Changing a nanobody against PqqD

The target is coenzyme PQQ synthesis protein D (PqqD) from Thermoactinomycetaceae.

Target sequence: MQFSIPEHIQLTEIEGRWVLLDCRANRFFAINKTGAEFLEQVNLCGEIELAIHHISRAYEIPFERAKNDMEQFIRNLSEKELIFGL

Starting nanobody, numbered sequentially along the chain: EVQLVESGGGLVQPGGSLRLSCVGSGRTLSSYIVGWYRQAPGQEPEFLARISLFDTTAYADSVKGRFTISRDLAKSTVYLQMDYLKPEDTAVYYCNAKLLFRSSEAWGQGTQVTVSS

This is the structural model for those sequences.
């Protein structure tokens, strides 16, 4: 399962915090470091399960917990129209 | 827009080392994926190394174990340490930067590396 982030949405670090910046609406949505790193891994490797494995190893979280957290994170971003899936 | 300038190229003997620098200006590099590529005359550009926003690195097989990418965000600089250089490493070396979810890339003008006796 894949998703994409529109070109008007940008991941950036502002004052030590990670945000998704909506460049068309001039809004930002704060996300935690784990979510930001997950989005990067999906972009780099192209597969959500591999990105979840990366998060599980990097943050020492059991895979099933990382999977549940990242899937909820994806749903939250989709509800805010920050990503387009499928 | 980020602007990139490479430096540190030059002439070096086989087996030698060089460190290339890619300095970013206009924007900080903290939000960019930065990569190094090279192109020899008459050849297609070749990916060498990439460093992510969270310091995850990737290398082409041709340079693994010899090249190391790193960065110093306080200096807005990404480095390519090149060890055990061979004549086939002779090329123009370019850095590029892209925002994670954008297709467009910023490129430097390149720095020449020549490995010769």
């Amino acid at each position: 399962m894949q998703f994409s982030i529109p070109e008007h949405i940008q991941l950036t670090e502002i004052e030590g915090r990670w945000v998704l910046l909506d460049c068309r609406a001039n809004r930002f949505f704060a996300i935690n470091k784990t979510g930001a790193e997950f989005l990067e891994q999906v972009n780099l490797c192209g597969e959500i399960e591999l990105a979840i494995h990366h998060i599980s190893r990097a943050y020492e979280i059991p895979f099933e917990r990382a999977k549940n957290d990242m899937e909820q994170f994806i749903r939250n971003l989709s509800e805010k129209e920050l990503i387009f899936g499928l | 827009e980020v602007q990139l300038v490479e430096s540190g190229g030059g002439l070096v003997q086989p087996g030698g080392s060089l460190r290339l620098s890619c300095v970013g200006s206009g924007r900080t590099l903290s939000s960019y994926i930065v990569g190094w590529y090279r192109q020899a005359p008459g050849q297609e550009p070749e990916f060498l190394a990439r460093i992510s926003l969270f310091d995850t690195t990737a290398y082409a097989d041709s340079v693994k174990g010899r090249f190391t990418i790193s960065r110093d965000l306080a200096k807005s600089t990404v480095y390519l340490q090149m060890d055990y250089l061979k004549p086939e490493d002779t090329a123009v070396y370019y850095c590029n930067a892209k925002l994670l979810f954008r297709s467009s890339e910023a490129w430097g003008q390149g720095t020449q590396v020549t490995v010769s006796s």

All structures and binding outcomes here are computed predictions, not measurements.

1. The starting nanobody is the first parent sequence. Its S31 (CDR1) hydrogen-bonds to target T12 and E13, S52 (CDR2) to target E40, and R102 (CDR3) to the target's E7 backbone. Do S31T, S52G and R102I together leave it binding better or worse? Prediction: Far worse. No reliable complex emerges. Three polar contacts are disturbed at once, so no single change can be blamed.

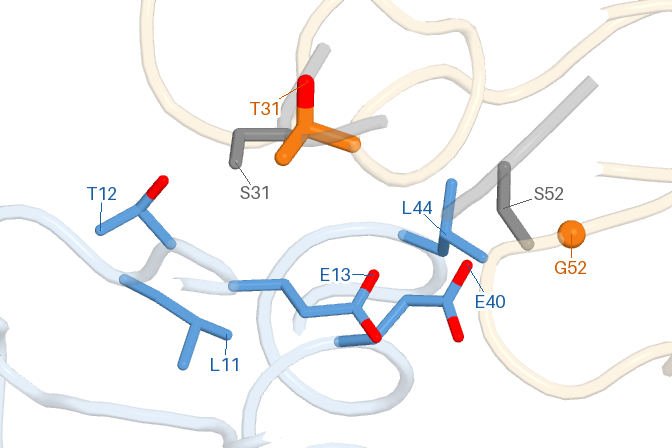
S31T and S52G near target T12, E13 and E40, with old side chains gray, new ones orange and target residues blue. Each close-up shows one of several predicted models, with close polar atoms joined by dashes; only those that persist from model to model count as bonds in the text.

2. Binder R102 lies against E7 in a target loop and bonds to its backbone. Does R102V make the binder stickier? Prediction: No, less sticky. The model cannot place this variant with confidence. Valine probably lacks the reach and hydrogen-bond donors that this acidic spot favors.

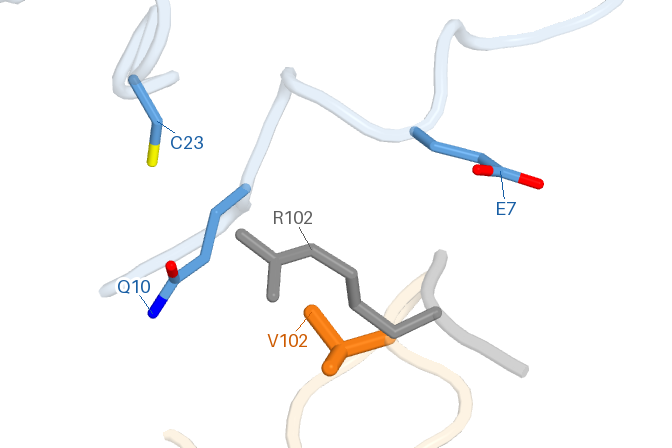
R102V near target E7 and Q10.

3. Binder T56, in CDR2, only grazes Q41 and H54 on the target's helices. Could T56Q give a tighter hold? Prediction: Yes, a tighter hold. Q56 hydrogen-bonds to target Q41, likely because its longer side chain spans a gap that threonine cannot. Binder F101 also reaches target S4, and binder R102 bonds to the target's I9 backbone. T56Q joins the parent sequence.

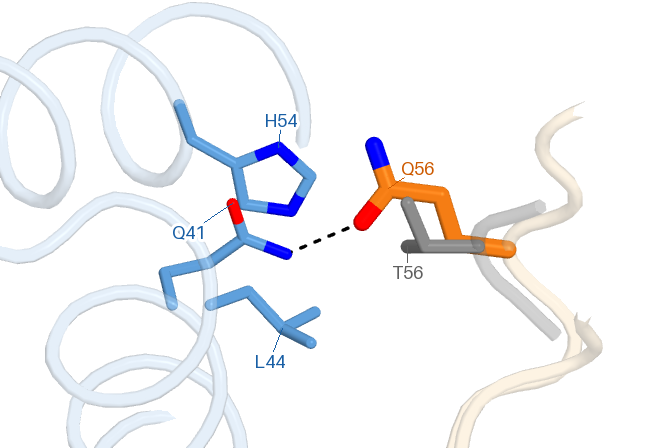
T56Q near target Q41, L44 and H54.

4. Binder S52 bonds to target E40, F101 nestles among target S4, I5, L39, V42 and N43, and R102 bonds to the target backbone at P6, E7 and I9. Would dropping the S52I, F101I, R102S variant mean missing a better binder? Prediction: No, binding declines sharply. No dependable pose is found. Losing the aromatic ring and the arginine could both matter, but the three changes are not separated.

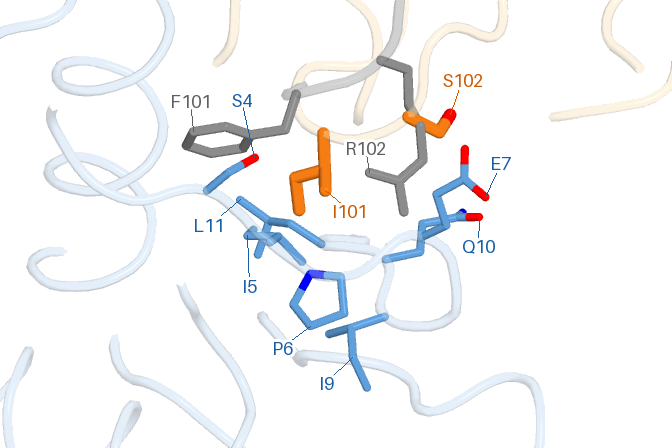
F101I and R102S laid onto the parent's pose, near target I5, E7 and I9.

5. Binder S31 sits against a target strand, bonding to T12 and the E13 backbone. Is binding better or worse with S31H? Prediction: Much worse. The binder's placement becomes uncertain. A histidine ring is probably too bulky for a site where a small hydroxyl fits closely.

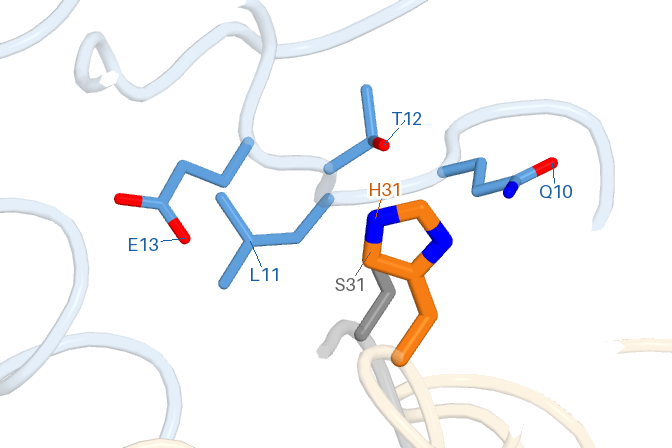
S31H near target T12 and E13.

6. Binder I33 (CDR1) brushes target E40, N43 and L44, S52 bonds to target E40, and E105 (CDR3) has no lasting target contact. Do I33T, S52G and E105S make the binder stickier? Prediction: No, about equally sticky. T33 and G52 only skim target E40, S105 makes no stable contact, and binder R102 gains a salt bridge to target E7. Gains and losses may cancel, and the parent sequence stays.

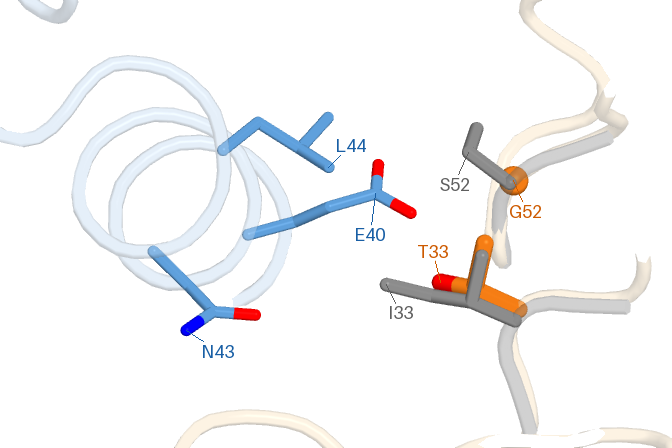
I33T and S52G near target E40, N43 and L44.

7. Binder F54, in CDR2, rests on target W18 and the helix residues K33, A36, E37 and E40. Could F54E tighten the hold? Prediction: No, a far looser hold. No convincing complex forms. Glutamate removes a broad nonpolar face and would bring negative charge near target E37 and E40, both plausible costs.

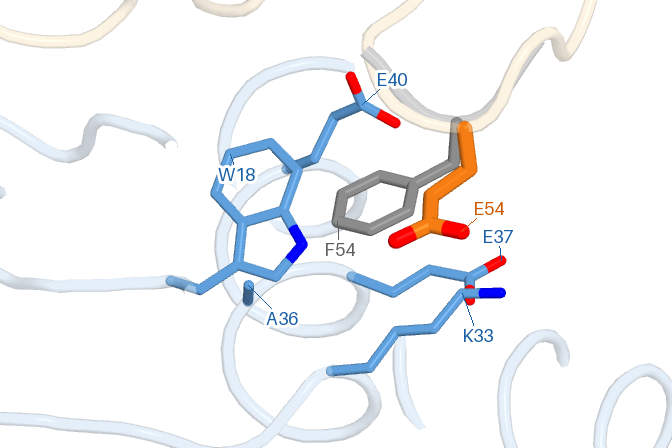
F54E laid onto the parent's pose, near target W18, K33, E37 and E40.

8. Binder L53, also in CDR2, touches target W18 and E40, and its backbone bonds to E40. Would leaving out L53I mean missing a better binder? Prediction: No, binding declines. I53 keeps those contacts, while binder F54 gains a backbone bond to target E40 and F101 loses target S4. The contacts explain little, though leucine's shape may simply fit better.

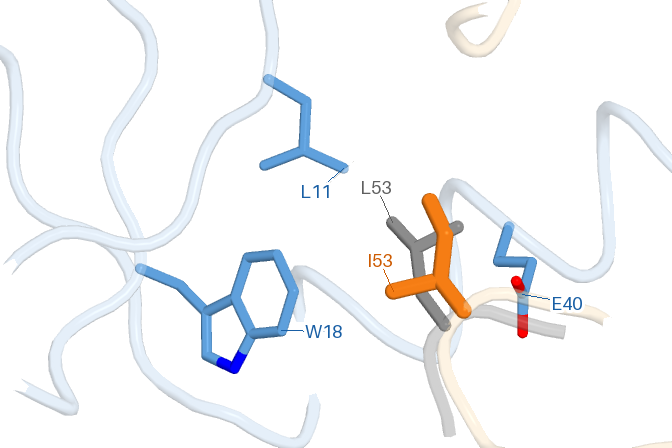
L53I near target L11, W18 and E40.

9. Binder S31 bonds to target T12 and the E13 backbone. Does S31T, which keeps a hydroxyl, leave binding better or worse? Prediction: Worse. T31 still touches target T12 but makes neither bond. Binder S30 also loses its bond to target E13, and L99 its contact with target Q10. The added methyl probably crowds a close fit.

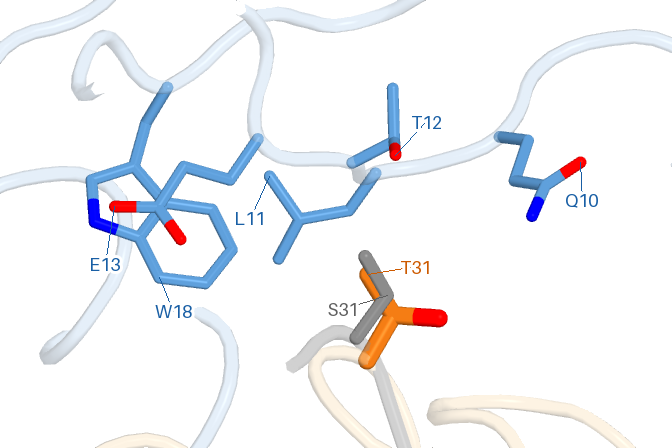
S31T near target Q10, T12 and E13.

10. Binder L53 lies against target W18 and E40. Does the more flexible L53M make the binder stickier? Prediction: No, less sticky. M53 retains the local contacts. Binder F101 loses target S4, and R102 trades its bond to the target's I9 backbone for one to Q10. As with isoleucine, the cause is unclear, but being nonpolar seems insufficient here.

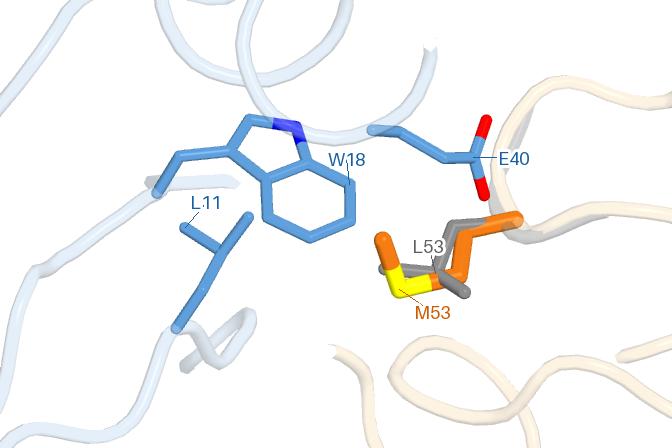
L53M near target L11, W18 and E40.

11. Binder S30 (CDR1) bonds to target E13, R50 (CDR2) grazes target L44, and F54 covers target W18 and the adjacent helix. Could S30T, R50K and F54N give a tighter hold? Prediction: No, a much looser one. The pose is unresolved. Losing the ring at 54 is a likely contributor, given F54E, although the other changes may add to it.

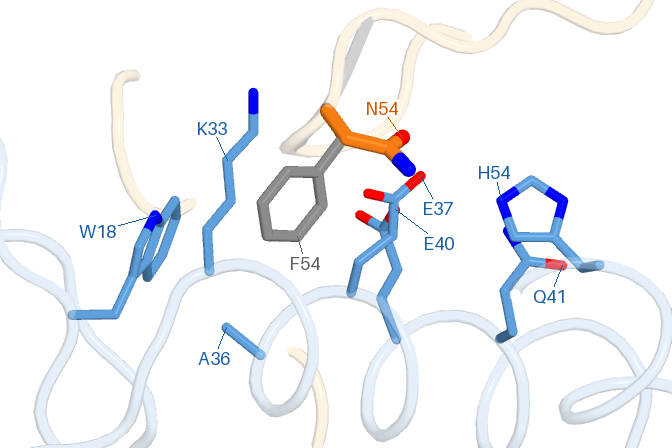
F54N laid onto the parent's pose, near target W18, A36 and E40.

12. Binder L99, in CDR3, leans on Q10 of the target's strand. Would discarding L99G mean missing a better binder? Prediction: No, binding weakens. G99 has no persistent target contact, and binder R102 loses its bond to the target's E7 backbone. Glycine removes packing surface and may also loosen CDR3.

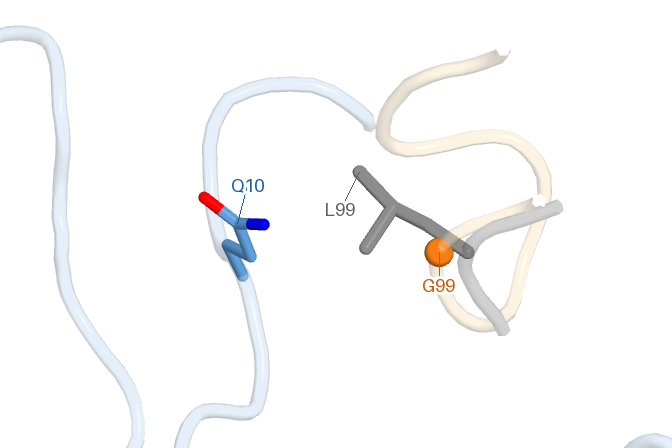
L99G near target Q10.

13. Binder E105 makes no steady contact with the target. Is binding better or worse with E105S alone? Prediction: Better. S105 makes none either, so contacts do not explain the gain. Removing a negative charge might suit a target surface carrying several glutamates, or might alter CDR3's shape. E105S is carried forward alongside T56Q.

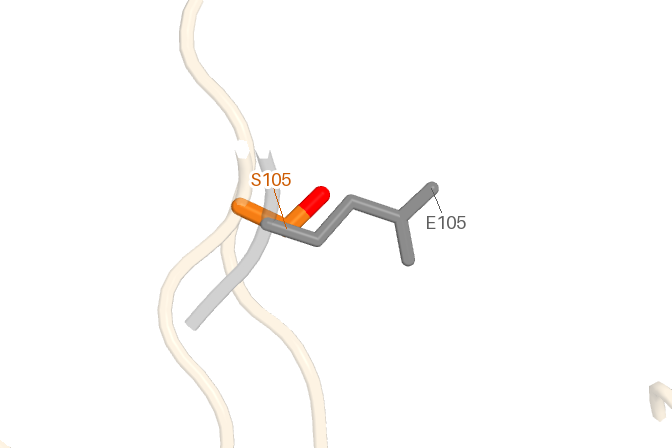
E105S, with no target residue close enough to be drawn.

14. In the updated parent sequence, S31 still bonds to target T12 and the E13 backbone. Does S31T make this version stickier? Prediction: No, far less sticky. T31 touches both residues but bonds to neither, and binder L99 again loses target Q10. Touching the strand apparently cannot replace hydrogen-bonding to it.

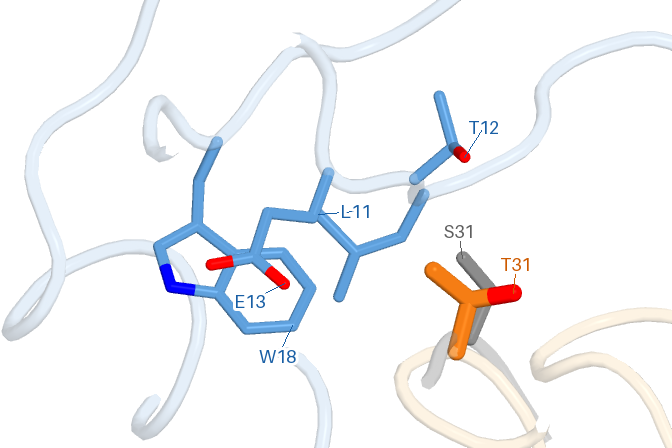
S31T near target T12, E13 and W18.

15. Binder F54 covers target W18 and the adjacent helix, L100 (CDR3) touches target E40 and N43, and F101 contacts target F3, S4, I5, L39, V42 and N43. Could F54W, L100F and F101L tighten the hold? Prediction: No, it loosens greatly. No trustworthy pose results. All three positions remain hydrophobic, suggesting that size and shape matter, though their individual effects are unknown.

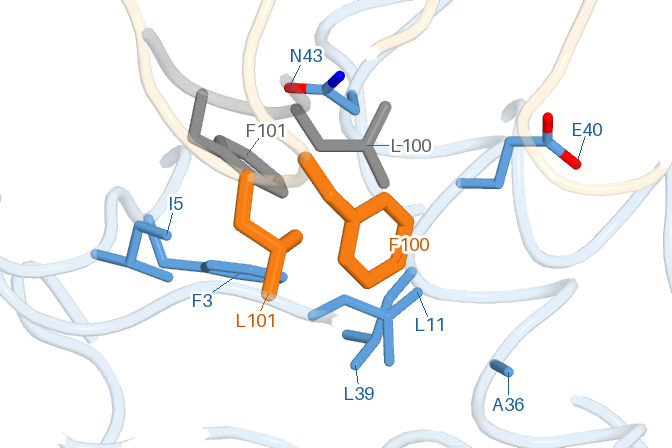
L100F and F101L near target I5, L11, L39 and N43.

16. Binder S30 bonds to target E13, S52 bonds to target E40, and L100 rests on target E40 and N43. Would dropping the S30R, S52G, L100V variant mean missing a better binder? Prediction: Yes, keep it; it binds better. R30 forms a salt bridge with target E13 and lies against W18. G52 gives up the bond to target E40, while V100 adds contact with target L11. Charge pairing and a closer fit could both help, but this variant cannot apportion credit. All three changes enter the parent sequence.

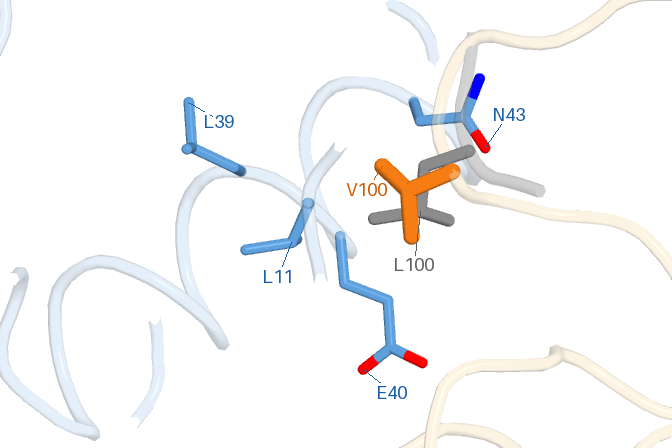
L100V near target L11, E40 and N43.

17. Binder G52 skims target E40, L53 touches target W18 and E40, and V100 meets target L11, E40 and N43. Do G52S, L53I and V100L leave binding better or worse? Prediction: Worse. S52 regains its bond to target E40 and I53 keeps leucine's contacts, but L100 misses target L11 and binder I33 loses target L44. That lost packing may contribute, and L53I was already unfavorable alone.

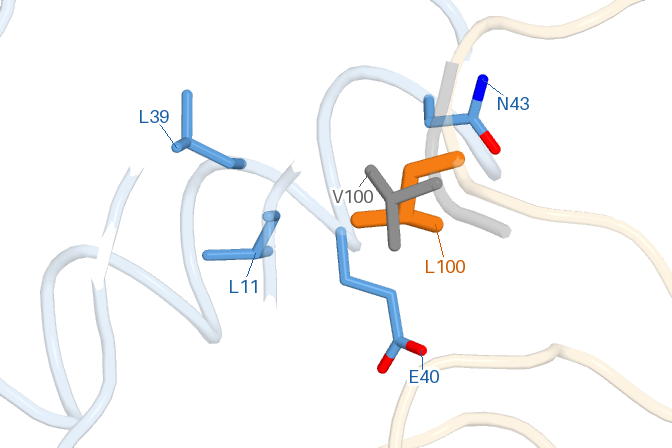
V100L near target L11, E40 and N43.

18. Binder S31 bonds to the target's strand, R50 rests on target L44, and F101 sits between the target's N-terminal loop and helix. Do S31D, R50L and F101R make the binder stickier? Prediction: No, much less sticky. The model finds no reliable arrangement. Aspartate near target E13 and arginine among target I5, L39 and V42 both look unfavorable, but neither is tested alone.

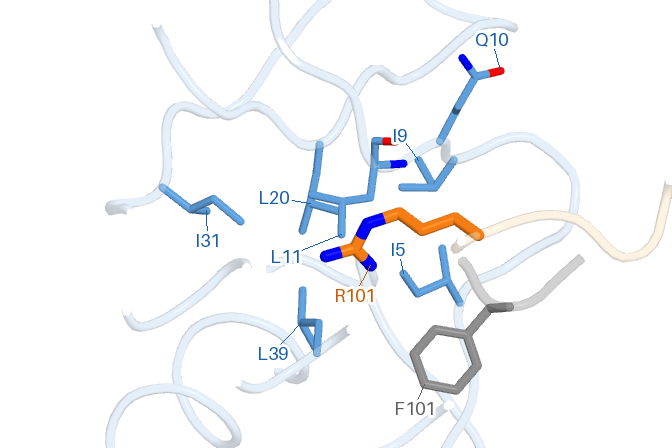
F101R laid onto the parent's pose, near target I5, L11 and L39.

19. Binder G52 makes only glancing contact with target E40. Could G52S alone give a tighter hold? Prediction: No, a far looser hold. S52 bonds to target E40, and binder L53, F54 and V100 gain contacts, yet F101 loses target F3, S4 and V42. Serine may shift the binder enough to unseat that ring. Glycine is favored in this parent sequence, although earlier variants containing it had mixed outcomes.

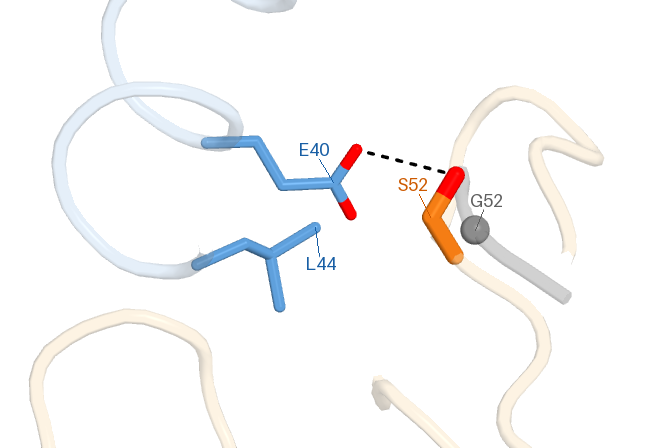
G52S near target E40 and L44.

The best design is variant 16, carrying S30R, S52G, T56Q, L100V and E105S, and it is predicted to bind far better than the starting nanobody.

Final sequence: EVQLVESGGGLVQPGGSLRLSCVGSGRTLRSYIVGWYRQAPGQEPEFLARIGLFDQTAYADSVKGRFTISRDLAKSTVYLQMDYLKPEDTAVYYCNAKLVFRSSSAWGQGTQVTVSS

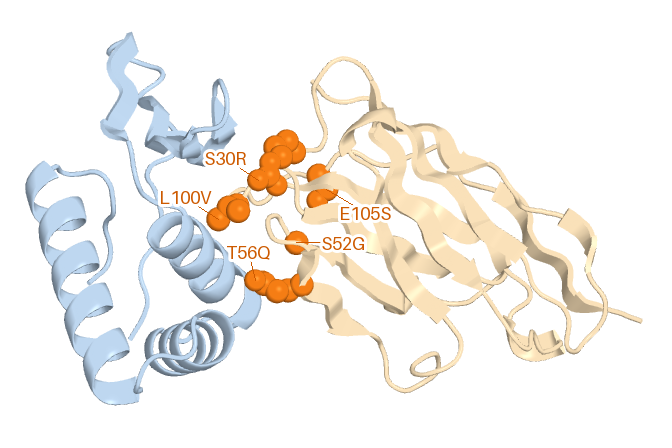
The final complex, with the target pale blue, the binder pale orange and side chains that differ from the start as orange spheres.

The predictions favor a binder that spans the target's strand, helix and N-terminal loop. At the strand, they favor serine at binder position 31 for bonding to target T12 and E13, and leucine at 99 against target Q10. Around target W18 and the helix, they favor leucine at 53, phenylalanine at 54 and a glutamine at 56 long enough to reach target Q41. At the loop, they favor arginine at 102 for backbone bonds and phenylalanine at 101 between target F3, I5, L39 and V42, although 101 was only changed alongside other positions.

Arginine at 30, paired with target E13, and valine at 100, against target L11, are supported as part of a combination, in which glycine at 52 matters. Serine is preferred to glutamate at 105 for reasons the contacts leave open. The predictions argue against enlarging S31, reshaping L53, making position 54 acidic, trimming L99 or R102, and adding a hydrogen bond at the expense of packing around F101.